Designing a nanobody against an actinomycete SET domain protein

How does a binder grip a surface where hydrophobic side chains lie among arginines and acidic residues? Burying nonpolar surface helps, but charged groups that lose their water need new partners. This site on a SET domain-containing protein from Actinomycetes poses that problem across loops, strands and helices. All structures and binding effects here are computed, and none is measured.

Target: MRRRYAACAGFAGRRAYPAAMAIERQPSTIAGRGWFTTGGLARGEAVAVDVAALNHSCDPTLAWAADGERVVAFRDVDPGEELTLDYATGSTDPEMVVRCHCETYRCRQLVTGDDWRIPQVQRRYAGHLAPVVQRAVDATA

Starting nanobody: EVQLVESGGGLVQAGGSLRLSCVASGITSGIFHFAWYRQPPGNERDWVATIGTRVIGDADSVKGRFTVSRDNAKNTLYLQMNSLEPEDTATYYCWDNVNLIWGQGTLVTVSS

Backbone model:
């Protein structure tokens, strides 16, 4: 099975073709519906997805690319995993308060527009913050 | 090193009240994002309440009965538990989201 979705570096051709990059909408264990990868993703691969439709996770599968416009796989992502983003990386809005249902070890329970101030969040997402959040971090350094 | 020490657990009758404390030592940032969790006997650890920088949230099962608060001068978090029910029996843990550290827990037993 791993050979089909995550063909190793020595046979990356099959894993790298467009079908392996496909995503689909499915019911989510986090909230409502989510986007899921069908073929898996290698860390750093860009993903064409509507960011506004991604569910929040405090242990996300995606993160912002350095250009602040695209999202990339934040780690190797297995086929069938939900594509998620940490909302704190994209917003400084003081009105944002989201009850988190990600149920991961890193869960913050409430995700807010102030979470970018948390040192652990800043360190983990270095190079992966949306421009507005990066500017806020830089202004308080 | 950050350490969290819970206290205030004990035996209480249903309908009673109890206040738990979590003393945090070694905190070096001005950012607080802490939670109370509880683990009923034989069950998984469940979220109870969170206090962040400007917001507070709690689980539906305790809404209106439990209040989380903090005293920044003492680096202490509190969980005021009112109208206790036997189902609230659990070991209560303090969790620090900034440093990813659990406390050791304090046992609360609610008798009928």

Numbering runs sequentially along each chain rather than following an antibody scheme. Initially, the binder's Tyr37, Trp47, Thr50 and Asn97 surround target Gln109, while its His33 hydrogen-bonds to the same loop's backbone. A script chooses substitutions, here in the binding loops CDR1 to CDR3, and applies them to the template, the best design so far.

1. Q: What does Gly52Ala+Val55Ala+Gly57Ala+Val98Tyr do in CDR2 and CDR3? A: It is predicted to boost binding and becomes the template. Val98 only grazes the target, whereas Tyr98 hydrogen-bonds to target Arg108 and packs against it, Ile118, Gln120 and Val121. Binder Ala57 settles against target Arg99 and Leu110, Ala52 makes faint contact, and Ala55 gives up target Thr112. Tyrosine's reach and hydroxyl plausibly help, though no substitution is isolated.

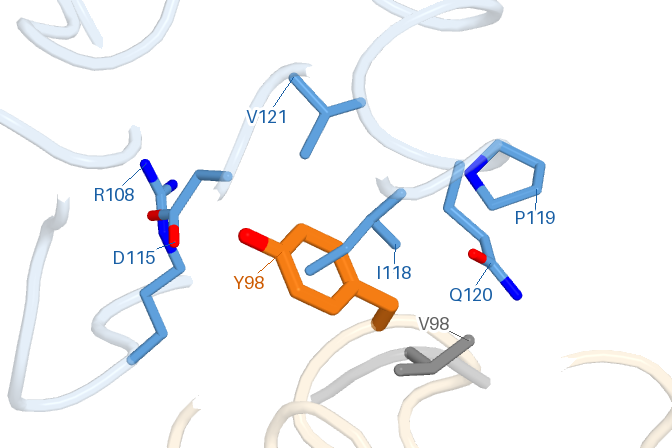
Val98Tyr near target Arg108 and Ile118, with the old side chain gray, the new orange and target residues blue. Each close-up shows one of several predicted models, with close polar atoms joined by dashes; only those that persist from model to model count as bonds in the text.

2. Q: How does His33Arg+Asn97Thr fare in CDR1 and CDR3? A: Predicted affinity decreases. Arg33 keeps histidine's backbone hydrogen bonds and adds a salt bridge to target Asp115, but Thr97 trades asparagine's contacts with target Arg108 and Gln109 for Ile118. A new charge pair does not guarantee a net gain.

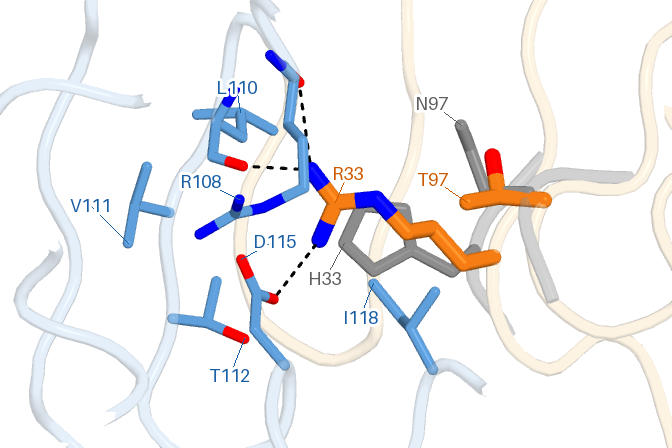
His33Arg+Asn97Thr near target Arg108 and Asp115, with the old binder overlaid on the new pose.

3. Q: What about Thr53Asn+Asn97Leu? A: It is predicted to be neutral, so the template stays. In CDR2, Asn53 turns packing on target Asp114 into a hydrogen bond, while binder Arg54 loses its salt bridge there. Leu97 exchanges the hydrogen bond to target Gln109 for packing on Ile118. These trades may cancel.

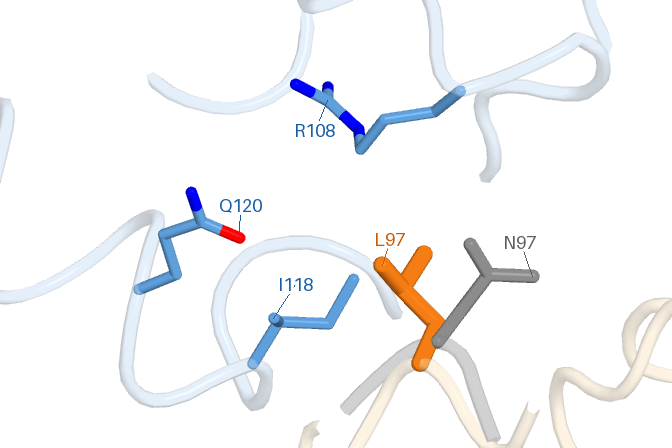
Asn97Leu near target Arg108 and Ile118, with the old binder overlaid.

4. Q: What comes of Ala57Tyr+Asn97Tyr? A: A large predicted loss, with no reliable binding pose. Both template residues already sit against the target, Ala57 at strand residues Arg99 and Leu110, and Asn97 at the Arg108 loop, so there may be too little room for these rings.

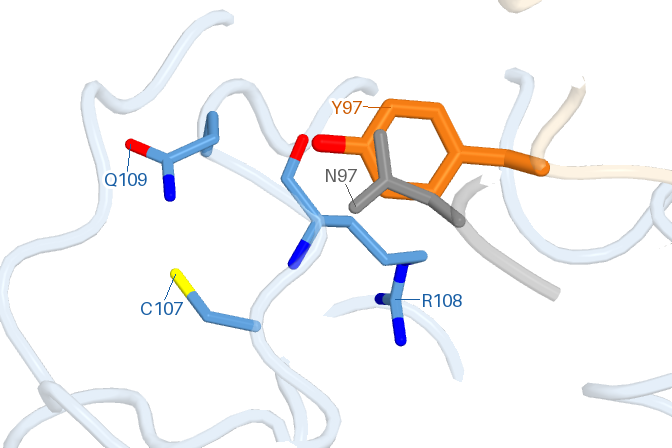
Asn97Tyr near target Cys107, Arg108 and Gln109.

5. Q: And Phe32Leu+Asn97His? A: Computed binding is about unchanged, and the template stands. In CDR1, Leu32 retains little of phenylalanine's contact with target Ile118. His97 still lies against target Arg108 and hydrogen-bonds to the Cys107 backbone instead of Gln109, suggesting some latitude in polar partners.

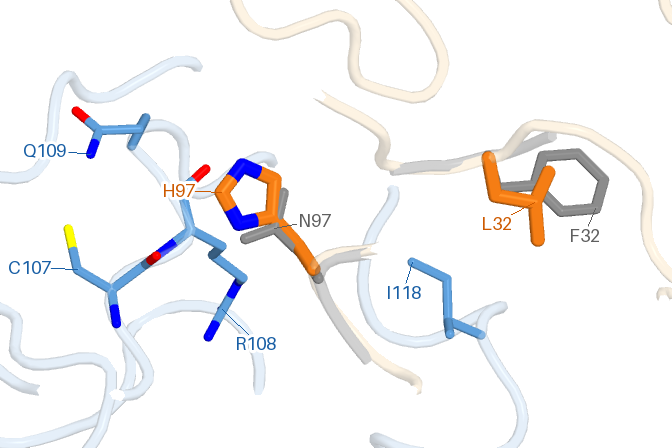
Phe32Leu+Asn97His near target Cys107, Arg108 and Ile118.

6. Q: What follows from Thr50Tyr+Tyr98Glu? A: Predicted affinity decreases sharply. The pose shifts, with Tyr50 in CDR2 hydrogen-bonding to target Thr112 instead of Gln109. Of tyrosine's partners, Glu98 keeps only target Ile118, and it forms no salt bridge with Arg108. Binder His33 also loses much of its hold.

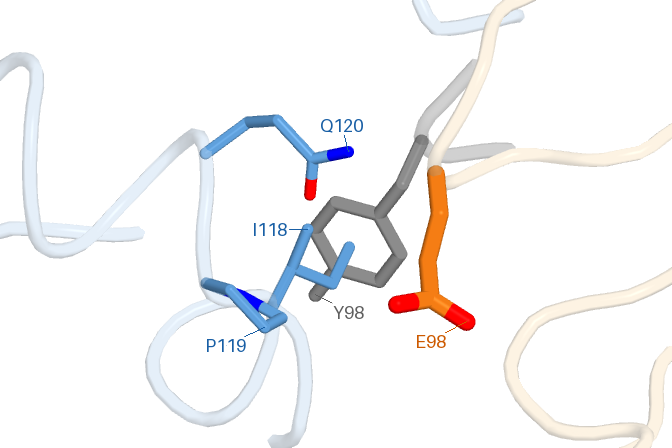
Tyr98Glu near target Ile118 and Gln120, with the old binder overlaid.

7. Q: How does Ala57Val+Tyr98Leu compare? A: It is predicted to be strongly deleterious. Val57 keeps alanine's partners, but Leu98 loses target Arg108 and Val121. Hydrophobicity alone may not replace tyrosine's ring and hydroxyl, although valine's extra bulk could also contribute.

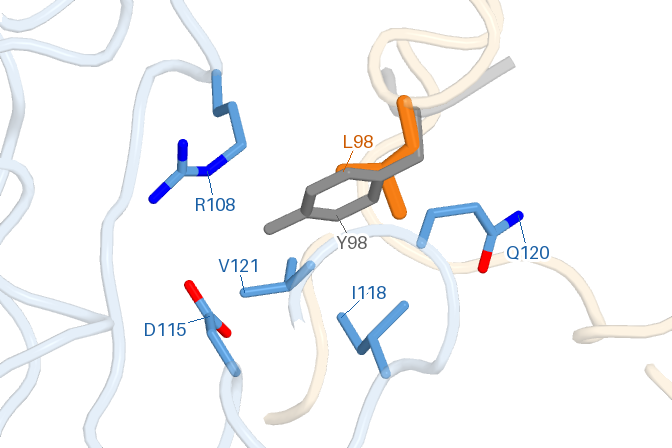
Tyr98Leu near target Arg108, Ile118 and Val121.

8. Q: What does His33Asn+Ile56Pro do? A: Computed binding goes down steeply, and the binder cannot be placed with confidence. Asparagine may be too short to reproduce histidine's hold on the backbone of target Arg108 and Leu110. Ile56 hardly meets the target, but proline could distort CDR2.

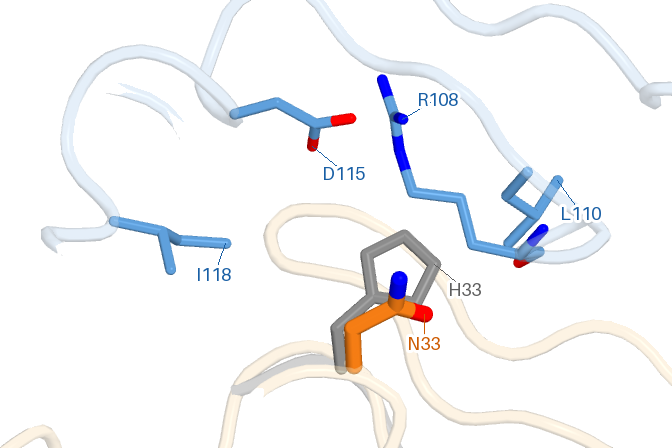
His33Asn laid onto the template's pose, near target Arg108 and Leu110.

9. Q: What about Ala55Val+Ala57Pro+Tyr98Gly+Leu100Tyr? A: The predicted loss is large, and no dependable pose emerges. Glycine removes the ring that spans target Arg108 and Ile118, while proline constrains the CDR2 backbone. Either could matter, but the four substitutions cannot be separated.

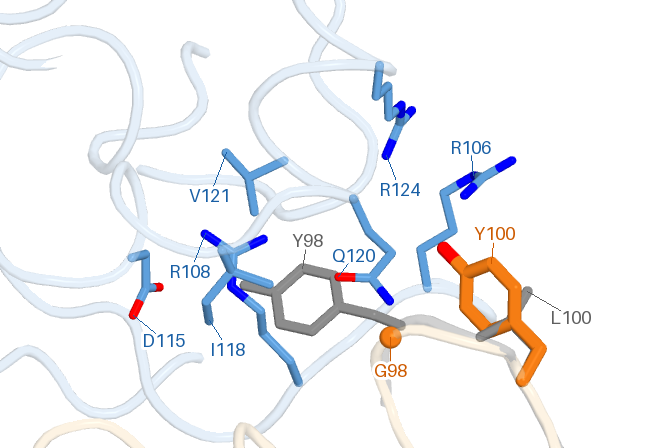
Tyr98Gly+Leu100Tyr laid onto the template's pose, near target Arg106, Arg108 and Ile118.

10. Q: How does Arg54Tyr+Tyr98His fare? A: It is predicted to diminish binding greatly, leaving the pose uncertain. Tyrosine cannot replace the salt bridge from Arg54 in CDR2 to target Asp114, and histidine's smaller ring may cover less of the patch around target Ile118.

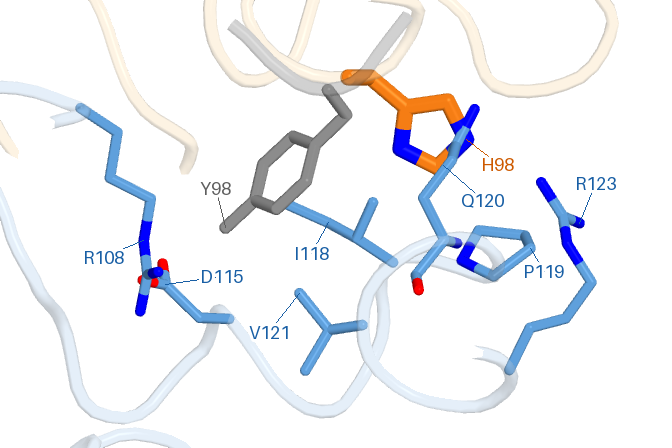
Tyr98His laid onto the template's pose, near target Arg108 and Ile118.

11. Q: What comes of Gly30Asp+Ile56Thr? A: Predicted affinity increases, making this the template. Where Gly30 in CDR1 has no steady partner, Asp30 forms a salt bridge with Arg117 on a target helix. Thr56, like isoleucine, only brushes target Leu110, while binder Arg54 gains a hydrogen bond to the backbone of target Pro94. Both charge pairing and local adjustment may contribute.

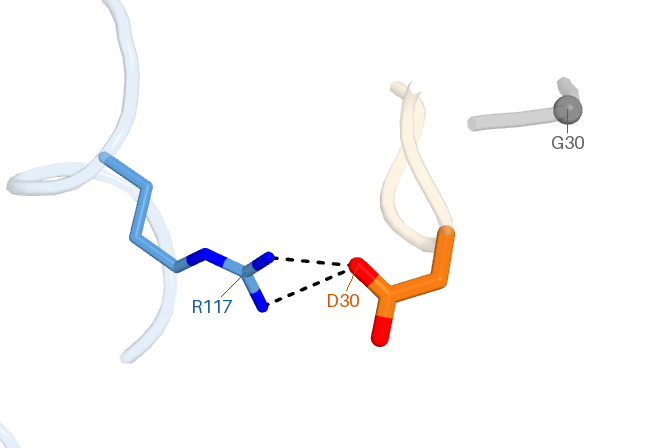
Gly30Asp near target Arg117, with the old binder overlaid.

12. Q: And Phe34Met+Leu100Glu? A: Computed binding goes up, and both substitutions carry forward. Leu100 in CDR3 rests against target Gln120, whereas Glu100 hydrogen-bonds to that residue's backbone, packs on Pro119 and forms a salt bridge with Arg123. Binder position 34 makes no steady contact either way, so glutamate's fit to this helix is the likelier cause. The salt bridge from binder Asp30 disappears.

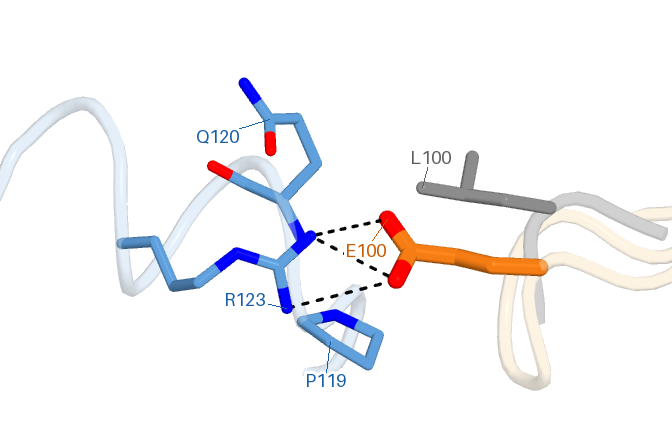
Leu100Glu near target Pro119, Gln120 and Arg123.

13. Q: What does Arg54Phe+Tyr98Phe do? A: It brings a large predicted loss. The pose shifts, Phe54 lacks the hydrogen bond to target Pro94, and binder Trp47 loses its bond to target Gln109. Phe98 touches target Arg108, Ile118, Gln120 and Val121, whereas Tyr98 in this template packs only on Ile118, so broader local contact need not improve the whole.

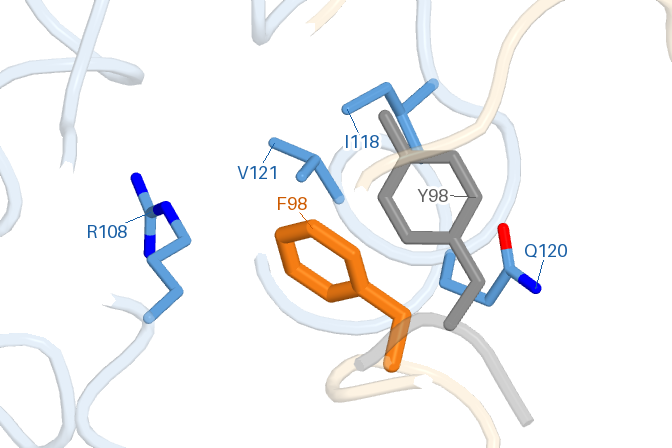
Tyr98Phe near target Arg108 and Ile118, with the old binder overlaid.

14. Q: How does Ile31Leu+Phe32Glu+Arg54Asp+Asn97Leu compare? A: It is predicted to be deleterious. Leu31 loses isoleucine's packing on target Asp114 and Arg117, and Asp54 lets go of target Pro94. Glu32 merely skims target Arg117, and Leu97's added contact with target Arg108 apparently cannot compensate.

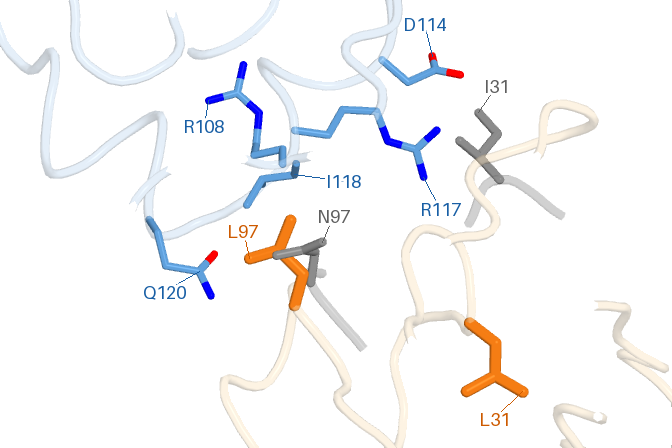
Ile31Leu+Asn97Leu near target Arg108, Asp114 and Arg117.

15. Q: What follows from Ile31Arg+Thr50Met+Ala57Gln+Glu100Met? A: Predicted affinity decreases steeply, with no trustworthy pose. The methionines cannot reproduce Thr50's hydrogen bond to target Gln109 or Glu100's salt bridge to target Arg123, and Arg31 might repel target Arg117.

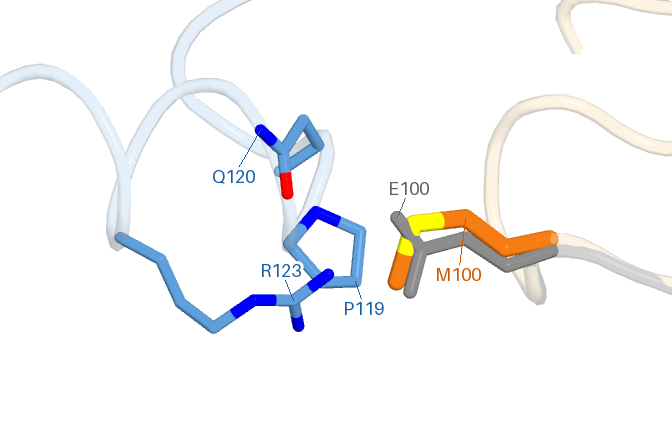
Glu100Met laid onto the template's pose, near target Gln120 and Arg123.

16. Q: What about His33Gln+Arg54Asn+Thr56Ala+Tyr98Trp? A: Computed binding goes down sharply. Gln33 keeps the backbone bond to target Leu110 but loses Ile118, and Asn54 loses the bond to target Pro94. Ala56 stays peripheral, and Trp98 adds target Pro119. The scattered losses may outweigh that addition.

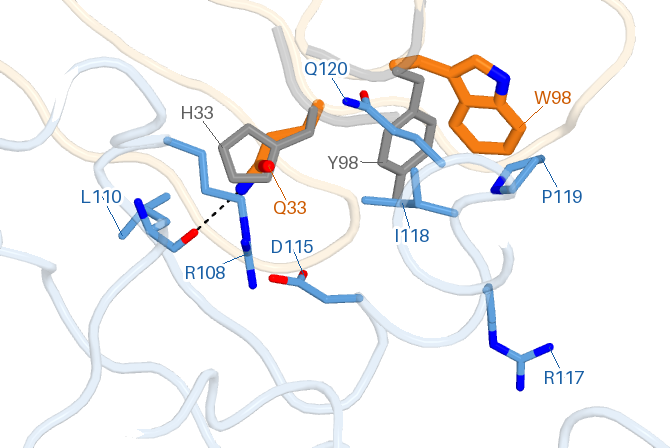
His33Gln+Tyr98Trp near target Leu110, Ile118 and Pro119, with the old binder overlaid.

17. Q: How does Ala57Met+Glu100Asp fare? A: It is predicted to diminish binding greatly. Asp100 keeps the charge but, one carbon shorter, loses target Pro119 and Arg123 and scarcely reaches Gln120. Length therefore seems important, although Met57, which adds contact with target Gln109, may also disturb the fit.

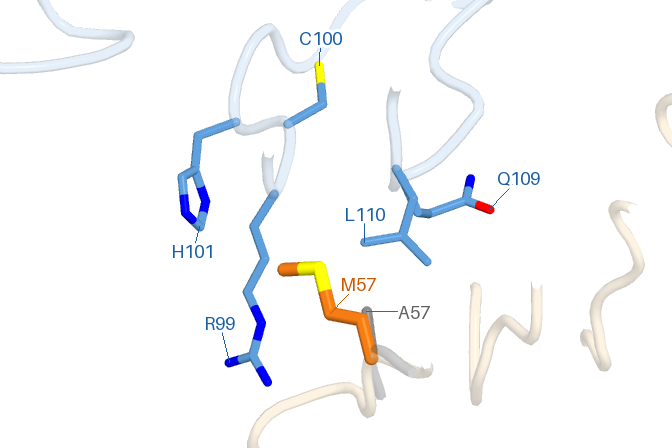
Ala57Met near target Arg99, Gln109 and Leu110.

18. Q: What comes of Ala57Asp+Tyr98Thr? A: Predicted affinity decreases. Asp57 keeps alanine's partners without forming a salt bridge to target Arg99, and Thr98 gives up target Ile118. An unpaired charge and the missing ring are both plausible costs.

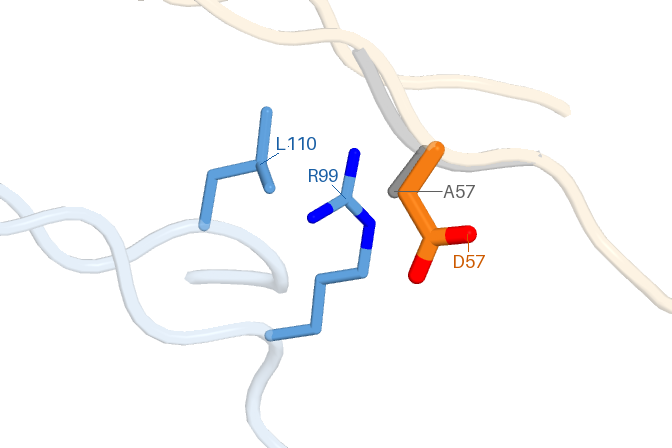
Ala57Asp near target Arg99 and Leu110.

The best is design 12, predicted to bind far better than the start. It carries Gly30Asp+Phe34Met+Gly52Ala+Val55Ala+Ile56Thr+Gly57Ala+Val98Tyr+Leu100Glu.

Final nanobody: EVQLVESGGGLVQAGGSLRLSCVASGITSDIFHMAWYRQPPGNERDWVATIATRATADADSVKGRFTVSRDNAKNTLYLQMNSLEPEDTATYYCWDNYNEIWGQGTLVTVSS

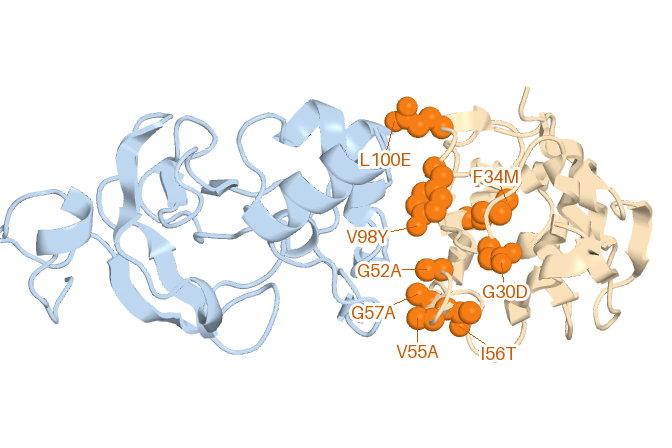
The final complex, with the target pale blue, the binder pale orange and side chains that differ from the start as orange spheres.

Because substitutions always come in groups, this target's preferences are inferences. At its central loop and adjoining strand, the predictions favor hydrogen-bonding partners: binder Trp47 and Thr50 for target Gln109, and binder His33 for the backbone of target Leu110. They favor small side chains at binder positions 52, 55 and 57 around that leucine. The target's helices suit the binder's Ile31 against Arg117, its Tyr98 against Ile118, and its Glu100, an acid long enough to reach Arg123. Binder Arg54 supplies a long hydrogen-bond donor for target Pro94, while binder position 97 appears more tolerant.

The predictions disfavor designs that replace the binder's His33, Arg54, Tyr98 or Glu100, enlarge its positions 50 or 57, or put proline in CDR2.